User: The target is adenosylcobinamide kinase from Bacillota.

Target sequence: MCVTLVVGGARSGKSSFAENKAKEYGKNIAYIATSVVTDKSMADRVKKHREQRPNEWKTIETYKNFNTLIDNNDFLSSDTIMIDCITTLICNFMVDSKIDFDNCLMKDVNKLEATIKHDILDLIHICKDLDKHLVIVSNEVGLGVVPAYYMGNFFRDISGRMNAFIAKESDNVYFTVSGIPMKLKSKGVNIHCSEDY

Starting binder: MSKKERSDKISEANHAKKMFNYLSLMVIIAGGDTEKRIELIREMAEFAKKMNPKYREKRLKQIKKPPDEYKLLMKFLN

Modelled complex:
């Protein structure tokens, strides 16, 4: 089993590449969809996204409490897990947190970030313990325009730190740009590192 | 208005607030994907109509940067 992170910006090809890696790693794939499904317009968007995936893949709609996946039959019967995506997962945690990001204490934001990290680490550990390949998709959002509001700035900061954290926990890391995947980490070793890493 | 009807309206407004904020973060993810960004902003406008008016006013002031996204949001609100 291996843990693979695929990071890229909008229209970078990250989802297509991640799907191909998941098919390369295994035959019984479960897809963890982290998007919110709470009304008709969001259900239509999730349905369109689902129709773009291979039909035989099982879909698990959740963004949290990954420690309970040990009781999910679709998860247990799969040899490869693809989660898409971490940045949407972060969005869900932030929106559901009830934190007023305009008037919050940093300790509250730090506690939220620690909760997100713990849930992601649970997924990684369960996949390792059950010998399942794990493909993690995330967005690079730090190279874009800086939002002029606190919630957006916290989102960019948390996303950047979480991507770095997941990269440290991953065996393989790819950065997709212009439809081309760059391999940044292989077999747990940075392959384009400076002498300082 | 009954207590139940008032409670239902507050619940609807809180849901619309959550969806508006979720979509605003999705706009950050969409980045340079103009078609996706326009679609998200159109949906944000629909939820903005349903959320608390004072909260809507606050969020519209915050979104004035970047101004192109603000102009598009105001277009869909009208």
């Amino acid at each position: 089993m291996c843990v693979t992170l695929v990071v890229g910006g909008a229209r970078s090809g990250k989802s297509s590449f991640a799907e191909n890696k998941a098919k390369e790693y295994g035959k019984n794939i479960a897809y963890i969809a982290t998007s919110v499904v709470t009304d008709k317009s969001m259900a239509d968007r999730v349905k369109k996204h689902r129709e773009q995936r291979p039909n035989e893949w099982k879909t698990i709609e959740t963004y949290k409490n990954f420690n309970t996946l040990i009781d999910n039959n679709d998860f247990l019967s799969s040899d490869t897990i693809m989660i898409d995506c971490i940045t949407t997962l972060i969005c869900n945690f932030m929106v559901d947190s009830k934190i007023d990001f305009d008037n919050c204490l940093m300790k509250d934001v730090n506690k939220l970030e620690a909760t997100i990290k713990h849930d992601i680490l649970d997924l990684i550990h369960i996949c390792k313990d059950l010998d399942k390949h794990l493909v993690i998709v995330s967005n690079e959002v730090g190279l874009g325009v800086v939002p002029a509001y606190y919630m957006g700035n916290f989102f960019r900061d948390i996303s950047g730190r979480m991507n770095a954290f997941i990269a440290k926990e991953s065996d393989n890391v790819y950065f997709t740009v212009s439809g081309i995947p760059m391999k940044l980490k292989s077999k747990g070793v940075n392959i384009h590192c400076s002498e300082d890493y | 208005m009954s207590k139940k009807e008032r409670s239902d309206k507050i619940s609807e407004a809180n849901h619309a607030k959550k969806m508006f904020n979720y979509l605003s973060l999705m706009v950050i993810i969409a980045g340079g994907d103009t078609e996706k960004r326009i679609e998200l902003i159109r949906e944000m406008a629909e939820f903005a109509k349903k959320m608390n008016p004072k909260y809507r006013e606050k969020r519209l002031k915050q979104i004035k940067k970047p101004p192109d996204e603000y102009k598009l949001l105001m277009k869909f609100l009208n």

Expert: All structures and binding effects here come from computation rather than measurement.

User: The first step is S24R, in the binder's first helix, where serine grazes target Y149. Is the variant predicted to retain, exceed or fall short of the starting binding?

Expert: It is predicted to retain it. R24 lies against target Y149 with a backbone hydrogen bond, and binder R59 gains a salt bridge to target D102. These apparently add little, so the start remains the running best.

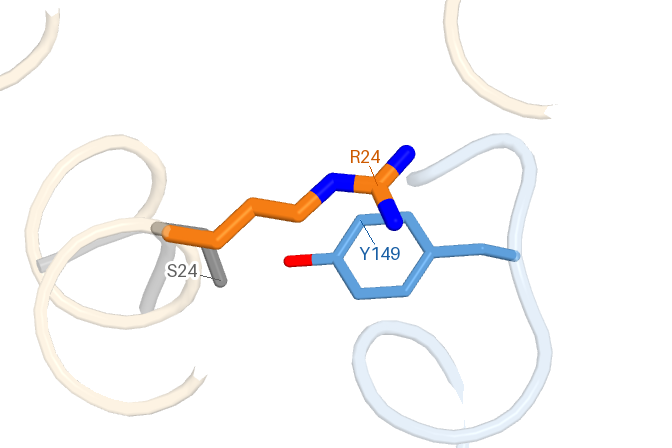
S24R beside target Y149, with the old side chain gray, the new one orange and target residues blue. In every panel, a dashed line is a polar contact in that particular model; the text follows the consensus of the predictions, so the two can differ.

User: Binder F47, in the second helix, brushes target D39 and S41. Does F47Y hurt predicted binding?

Expert: No, it is essentially unchanged, and the substitution is set aside. Tyrosine only skims target D39, so its hydroxyl seems to find no useful partner.

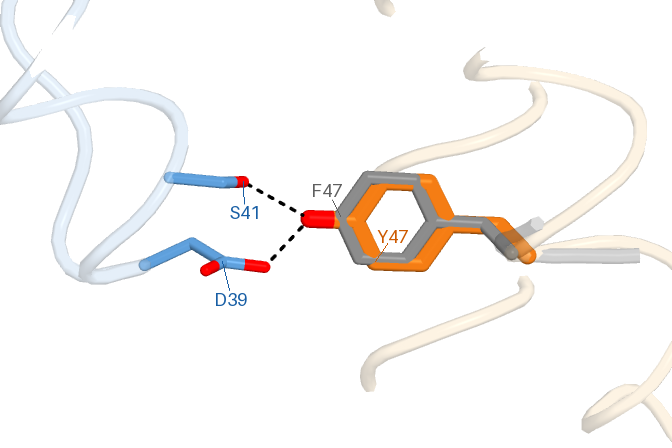
F47Y with target D39 and S41.

User: In the first helix, M26 lightly touches target T88 and C91, while I28 rests against target P147, G152 and F155. What is the expected outcome of M26F+I28P?

Expert: Binding is likely severely impaired, and the pair is dropped. The variant cannot be placed reliably on the target. Proline probably disrupts the helix, though the bulky phenylalanine may contribute.

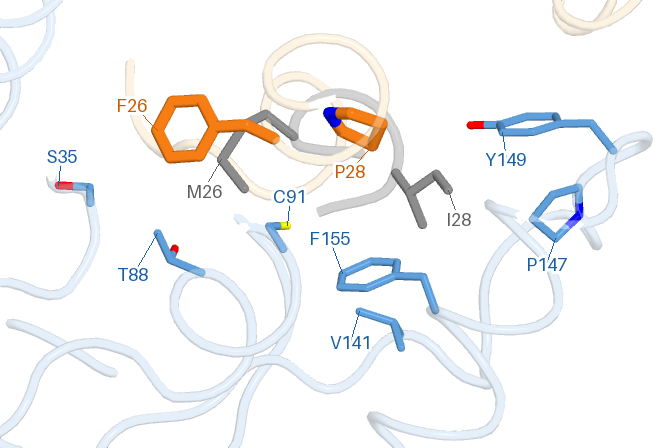
M26F+I28P with target T88, C91, P147 and F155.

User: Binder I29 sits against target T87, N139 and F155, and K65, in the third helix, grazes target A148. Does I29L+K65R bind less well in the model?

Expert: No, about as well, so the running best stands. Leucine keeps the same partners, suggesting that either aliphatic shape fits. R65 settles against target A148 without evident benefit.

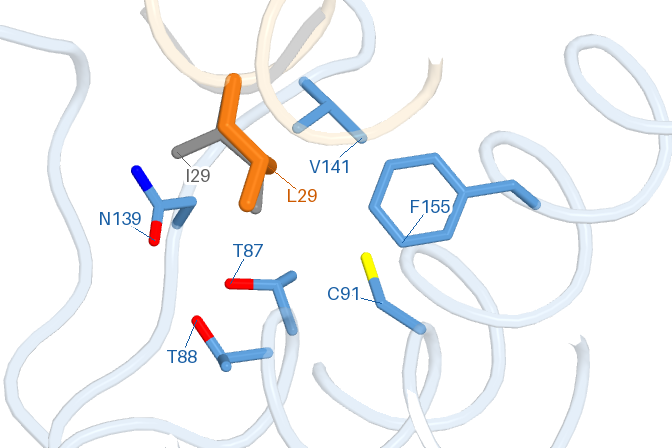
I29L with target T87, N139 and F155.

User: Binder K3 has no steady contact, while S24, M26 and F47 make the light contacts already described. Could K3A+S24R+M26Q+F47Y cost the binder some predicted grip?

Expert: No, the modelled grip tightens, and this becomes the running best. Q26 hydrogen-bonds to target T88, R24 engages target Y149 as before, Y47 skims target T38 and D39, and A3 makes no steady contact. Binder I28 also reaches target V141, and R59 replaces K58 in the salt bridge to target D102. Since S24R and F47Y were each neutral alone, the glutamine's hydrogen bond is a plausible cause, but this step does not isolate it.

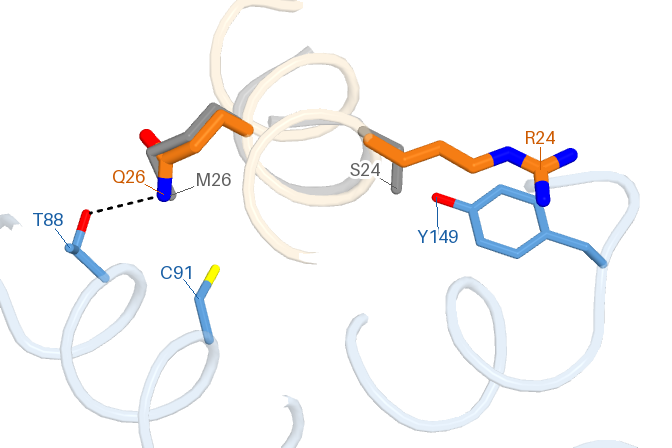
S24R and M26Q with target Y149, T88 and C91.

User: Binder E39, in the second helix, forms a salt bridge with target R45, as does R59, in the third, with target D102. Should E39R+R59Q retain, exceed or fall short of the running best's binding?

Expert: It is expected to retain it, and is not kept. R39 puts like charge near target R45, while Q59 hydrogen-bonds to target D102. Neither salt bridge appears essential.

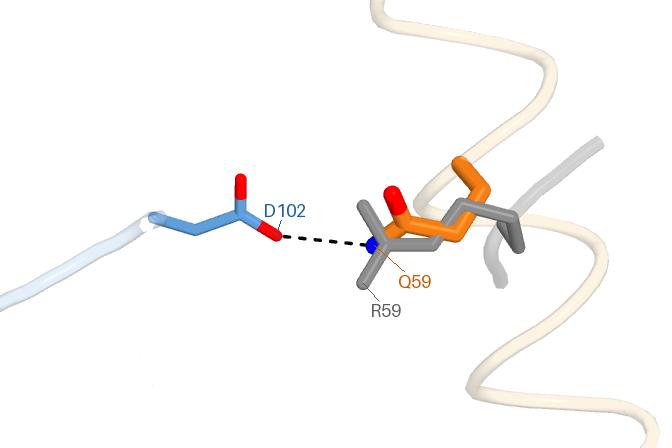
R59Q with target D102.

User: Binder L40 just reaches target R45, and R59 pairs with target D102. Does L40E+R59H hurt computed binding?

Expert: No, it is essentially unchanged, as is the running best. Neither new residue holds a steady contact, but binder K58 resumes its salt bridge to target D102, which may compensate.

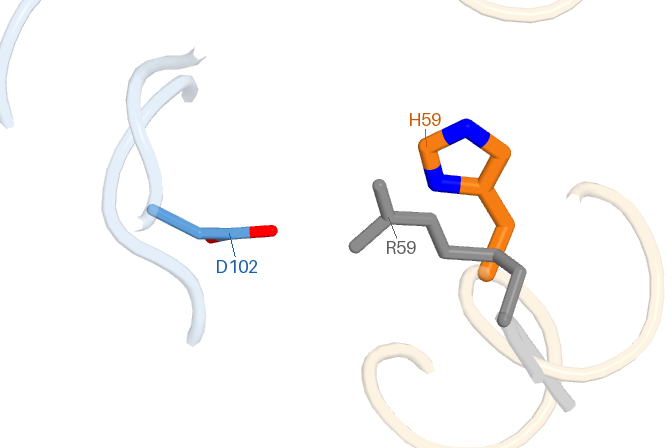
R59H with target D102.

User: Binder I28 nestles among target V141, P147, Y149, G152 and F155, while Y47 brushes target T38 and D39. What is expected of I28L+Y47I?

Expert: Binding is likely impaired, so both are discarded. L28 loses target V141 and Y149, I47 has no steady partner, and the binder shifts on the target. Isoleucine's branching may fit better at 28, although losing the aromatic ring at 47 could also matter.

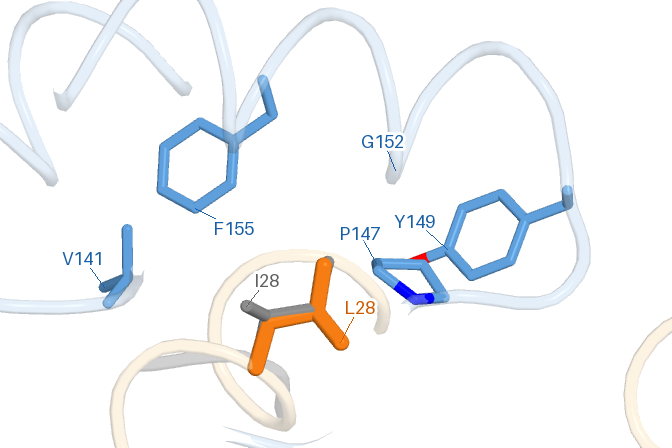
I28L with target V141, P147, Y149, G152 and F155.

User: Binder L23 grazes target M42, and L25 lies against target C91, M151 and F155. The loop residue D33 forms a salt bridge with target R11, and R59 with target D102. Is L23E+L25T+D33S+R59I predicted to bind less well?

Expert: Yes, far less well, and it is abandoned. E23 gains a salt bridge to target R45, but T25 loses target M151, and S33 and I59 lose their partners. Binder Y22 also lets go of target V36, and Q26 loses its hydrogen bond to target T88. Other replacements of R59 were tolerated, so the smaller, more polar residue at 25 and the missing charge at 33 are likelier suspects, though neither is isolated.

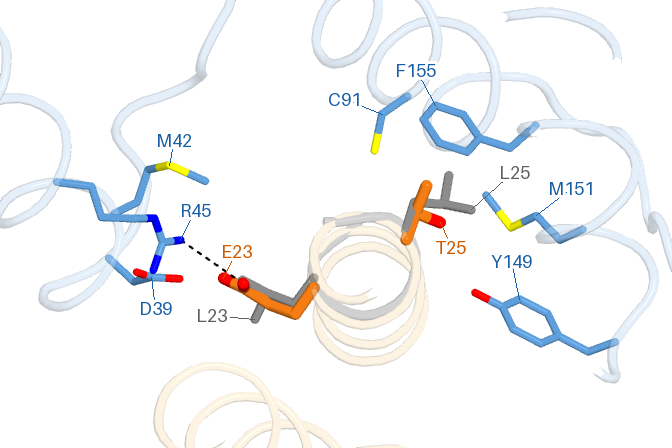
L23E+L25T with target M42, R45, C91, M151 and F155.

User: Binder E69, in the fourth helix, has no steady target contact. Could E69M loosen the modelled grip?

Expert: No, the predicted grip stays as before, and E69 is retained. Methionine finds no partner either, which probably explains the indifference.

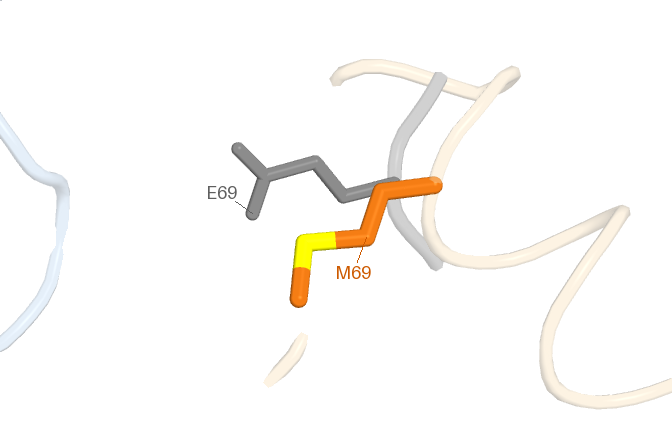
E69M, with no target residue close enough to draw.

User: Binder R24 lies against target Y149 with a backbone hydrogen bond, and L25 contacts target C91, M151 and F155. Does R24L+L25R retain, exceed or fall short of the running best's predicted binding?

Expert: It falls far short in the prediction and is rejected. No dependable bound arrangement emerges. Forcing a charged arginine into a hydrophobic patch is the likely problem, though R24L may share the blame.

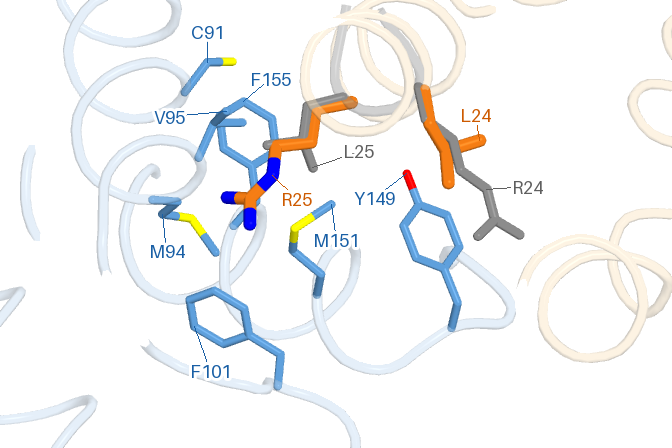
R24L+L25R laid onto the earlier design's pose, with target C91, Y149, M151 and F155.

User: Binder P66 sits in a loop without steady target contact. Does P66D hurt predicted binding?

Expert: No, it is predicted to help, giving a new running best. D66 has no steady partner either, and binder M19 loses its contact with target T38, so the contacts do not explain the gain.

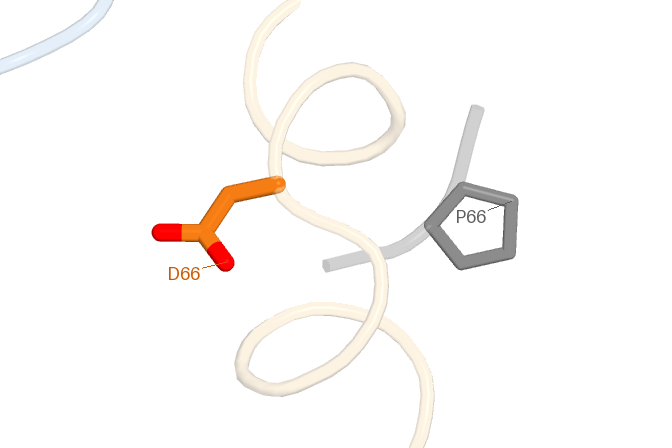
P66D with the two designs superimposed and no target residue close enough to draw.

User: Binder T34, in the second helix, has no steady contact, while R59 forms its salt bridge with target D102. What is the expected outcome of T34E+R59M?

Expert: Binding is likely improved, and both substitutions join the running best. E34 has no steady partner, M59 only brushes target D102, and binder K58 takes over the salt bridge. That handover also accompanied L40E+R59H without benefit, so the cause remains unclear.

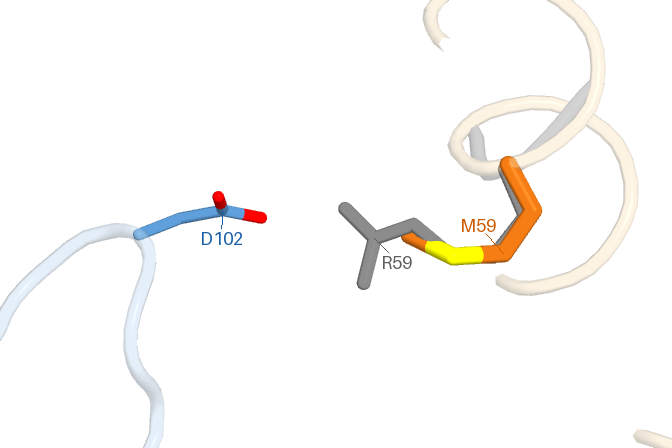
R59M with target D102.

User: Binder R24 engages target Y149, and Q62, in the third helix, hydrogen-bonds to target D102. Does R24Q+Q62M bind less well in the model?

Expert: Yes, less well, so the running best stands. Q24 preserves the contacts with target Y149, whereas M62 touches target D102 without a hydrogen bond. This points toward Q62M, since methionine is a poor partner for a carboxylate, but the substitutions are not separated.

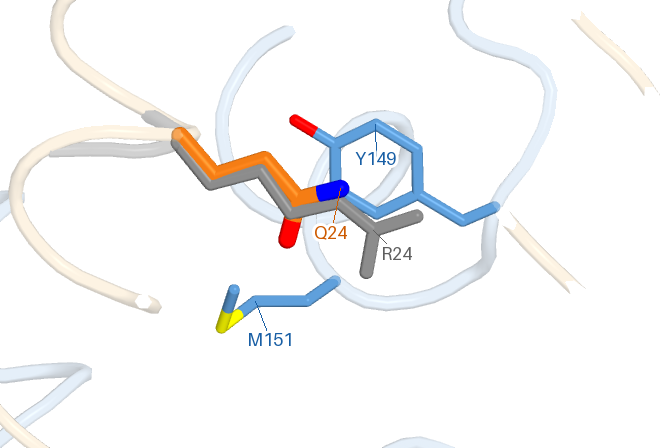
R24Q with target Y149 and M151.

User: Binder Q26 hydrogen-bonds to target T88. Could Q26F cost some predicted grip?

Expert: Yes, the modelled grip loosens, and glutamine stays. Phenylalanine presses against target T88 and C91 but cannot make the hydrogen bond, and binder Y22 loses contact with target T88. This lone substitution suggests that a polar partner suits the threonine better than aromatic bulk does.

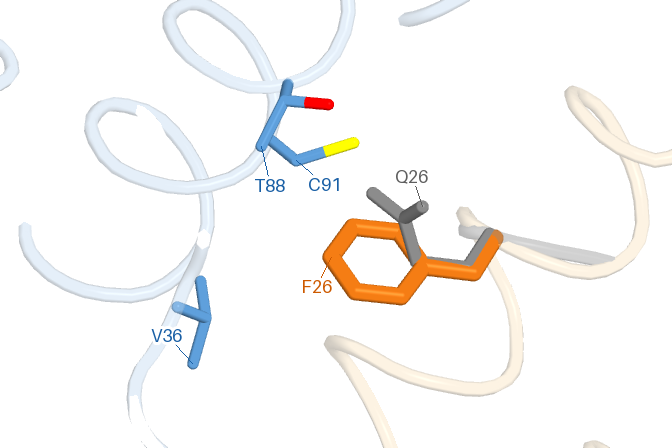
Q26F with target V36, T88 and C91.

User: Binder M19, in the first helix, can rest against target T38, and E43, in the second, grazes target S41. Should M19K+E43N retain, exceed or fall short of the running best's binding?

Expert: It is expected to retain it, and is not adopted. K19 skims target V36, V37 and T38, while N43 hydrogen-bonds to target D39. Either the effects offset each other or these positions matter little.

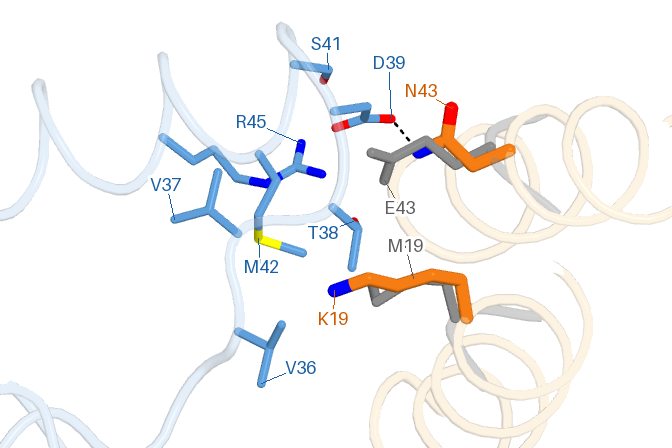
M19K+E43N with target V36, V37, T38, D39 and S41.

User: Which design is best overall, and what does this target want?

Expert: The best carries K3A+S24R+M26Q+T34E+F47Y+R59M+P66D. It is predicted to bind far better than the start, with a confidently modelled interface.

Final binder: MSAKERSDKISEANHAKKMFNYLRLQVIIAGGDEEKRIELIREMAEYAKKMNPKYREKMLKQIKKDPDEYKLLMKFLN

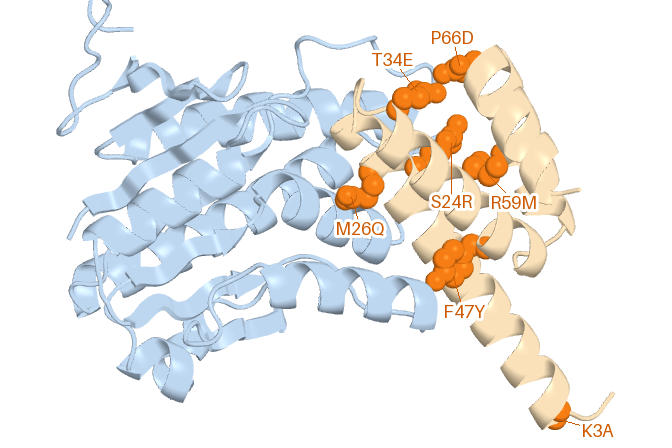
The final complex, with the target pale blue, the binder pale orange and side chains that differ from the start as orange spheres.

The predictions favor an intact first helix with a hydrophobic face. Binder L25 covers target C91, M151 and F155, I28 meets target P147, Y149, G152 and F155, and isoleucine or leucine at 29 meets target T87, N139 and F155. Binder Y22 lies against target T88, C91, N92 and V95, though it was never varied.

Around that core, the predictions favor polar partners: glutamine at 26 for target T88 and, less certainly, glutamine at 62 for target D102 and aspartate at 33 for target R11. Binder K18 and K58 form salt bridges with target D96 and D102, respectively, and R24 rests on target Y149, although their individual value is unproven. Position 59 tolerates varied side chains.

The predictions argue against phenylalanine at 26 and, from combined substitutions only, against polar or charged residues at 25 and proline or leucine at 28.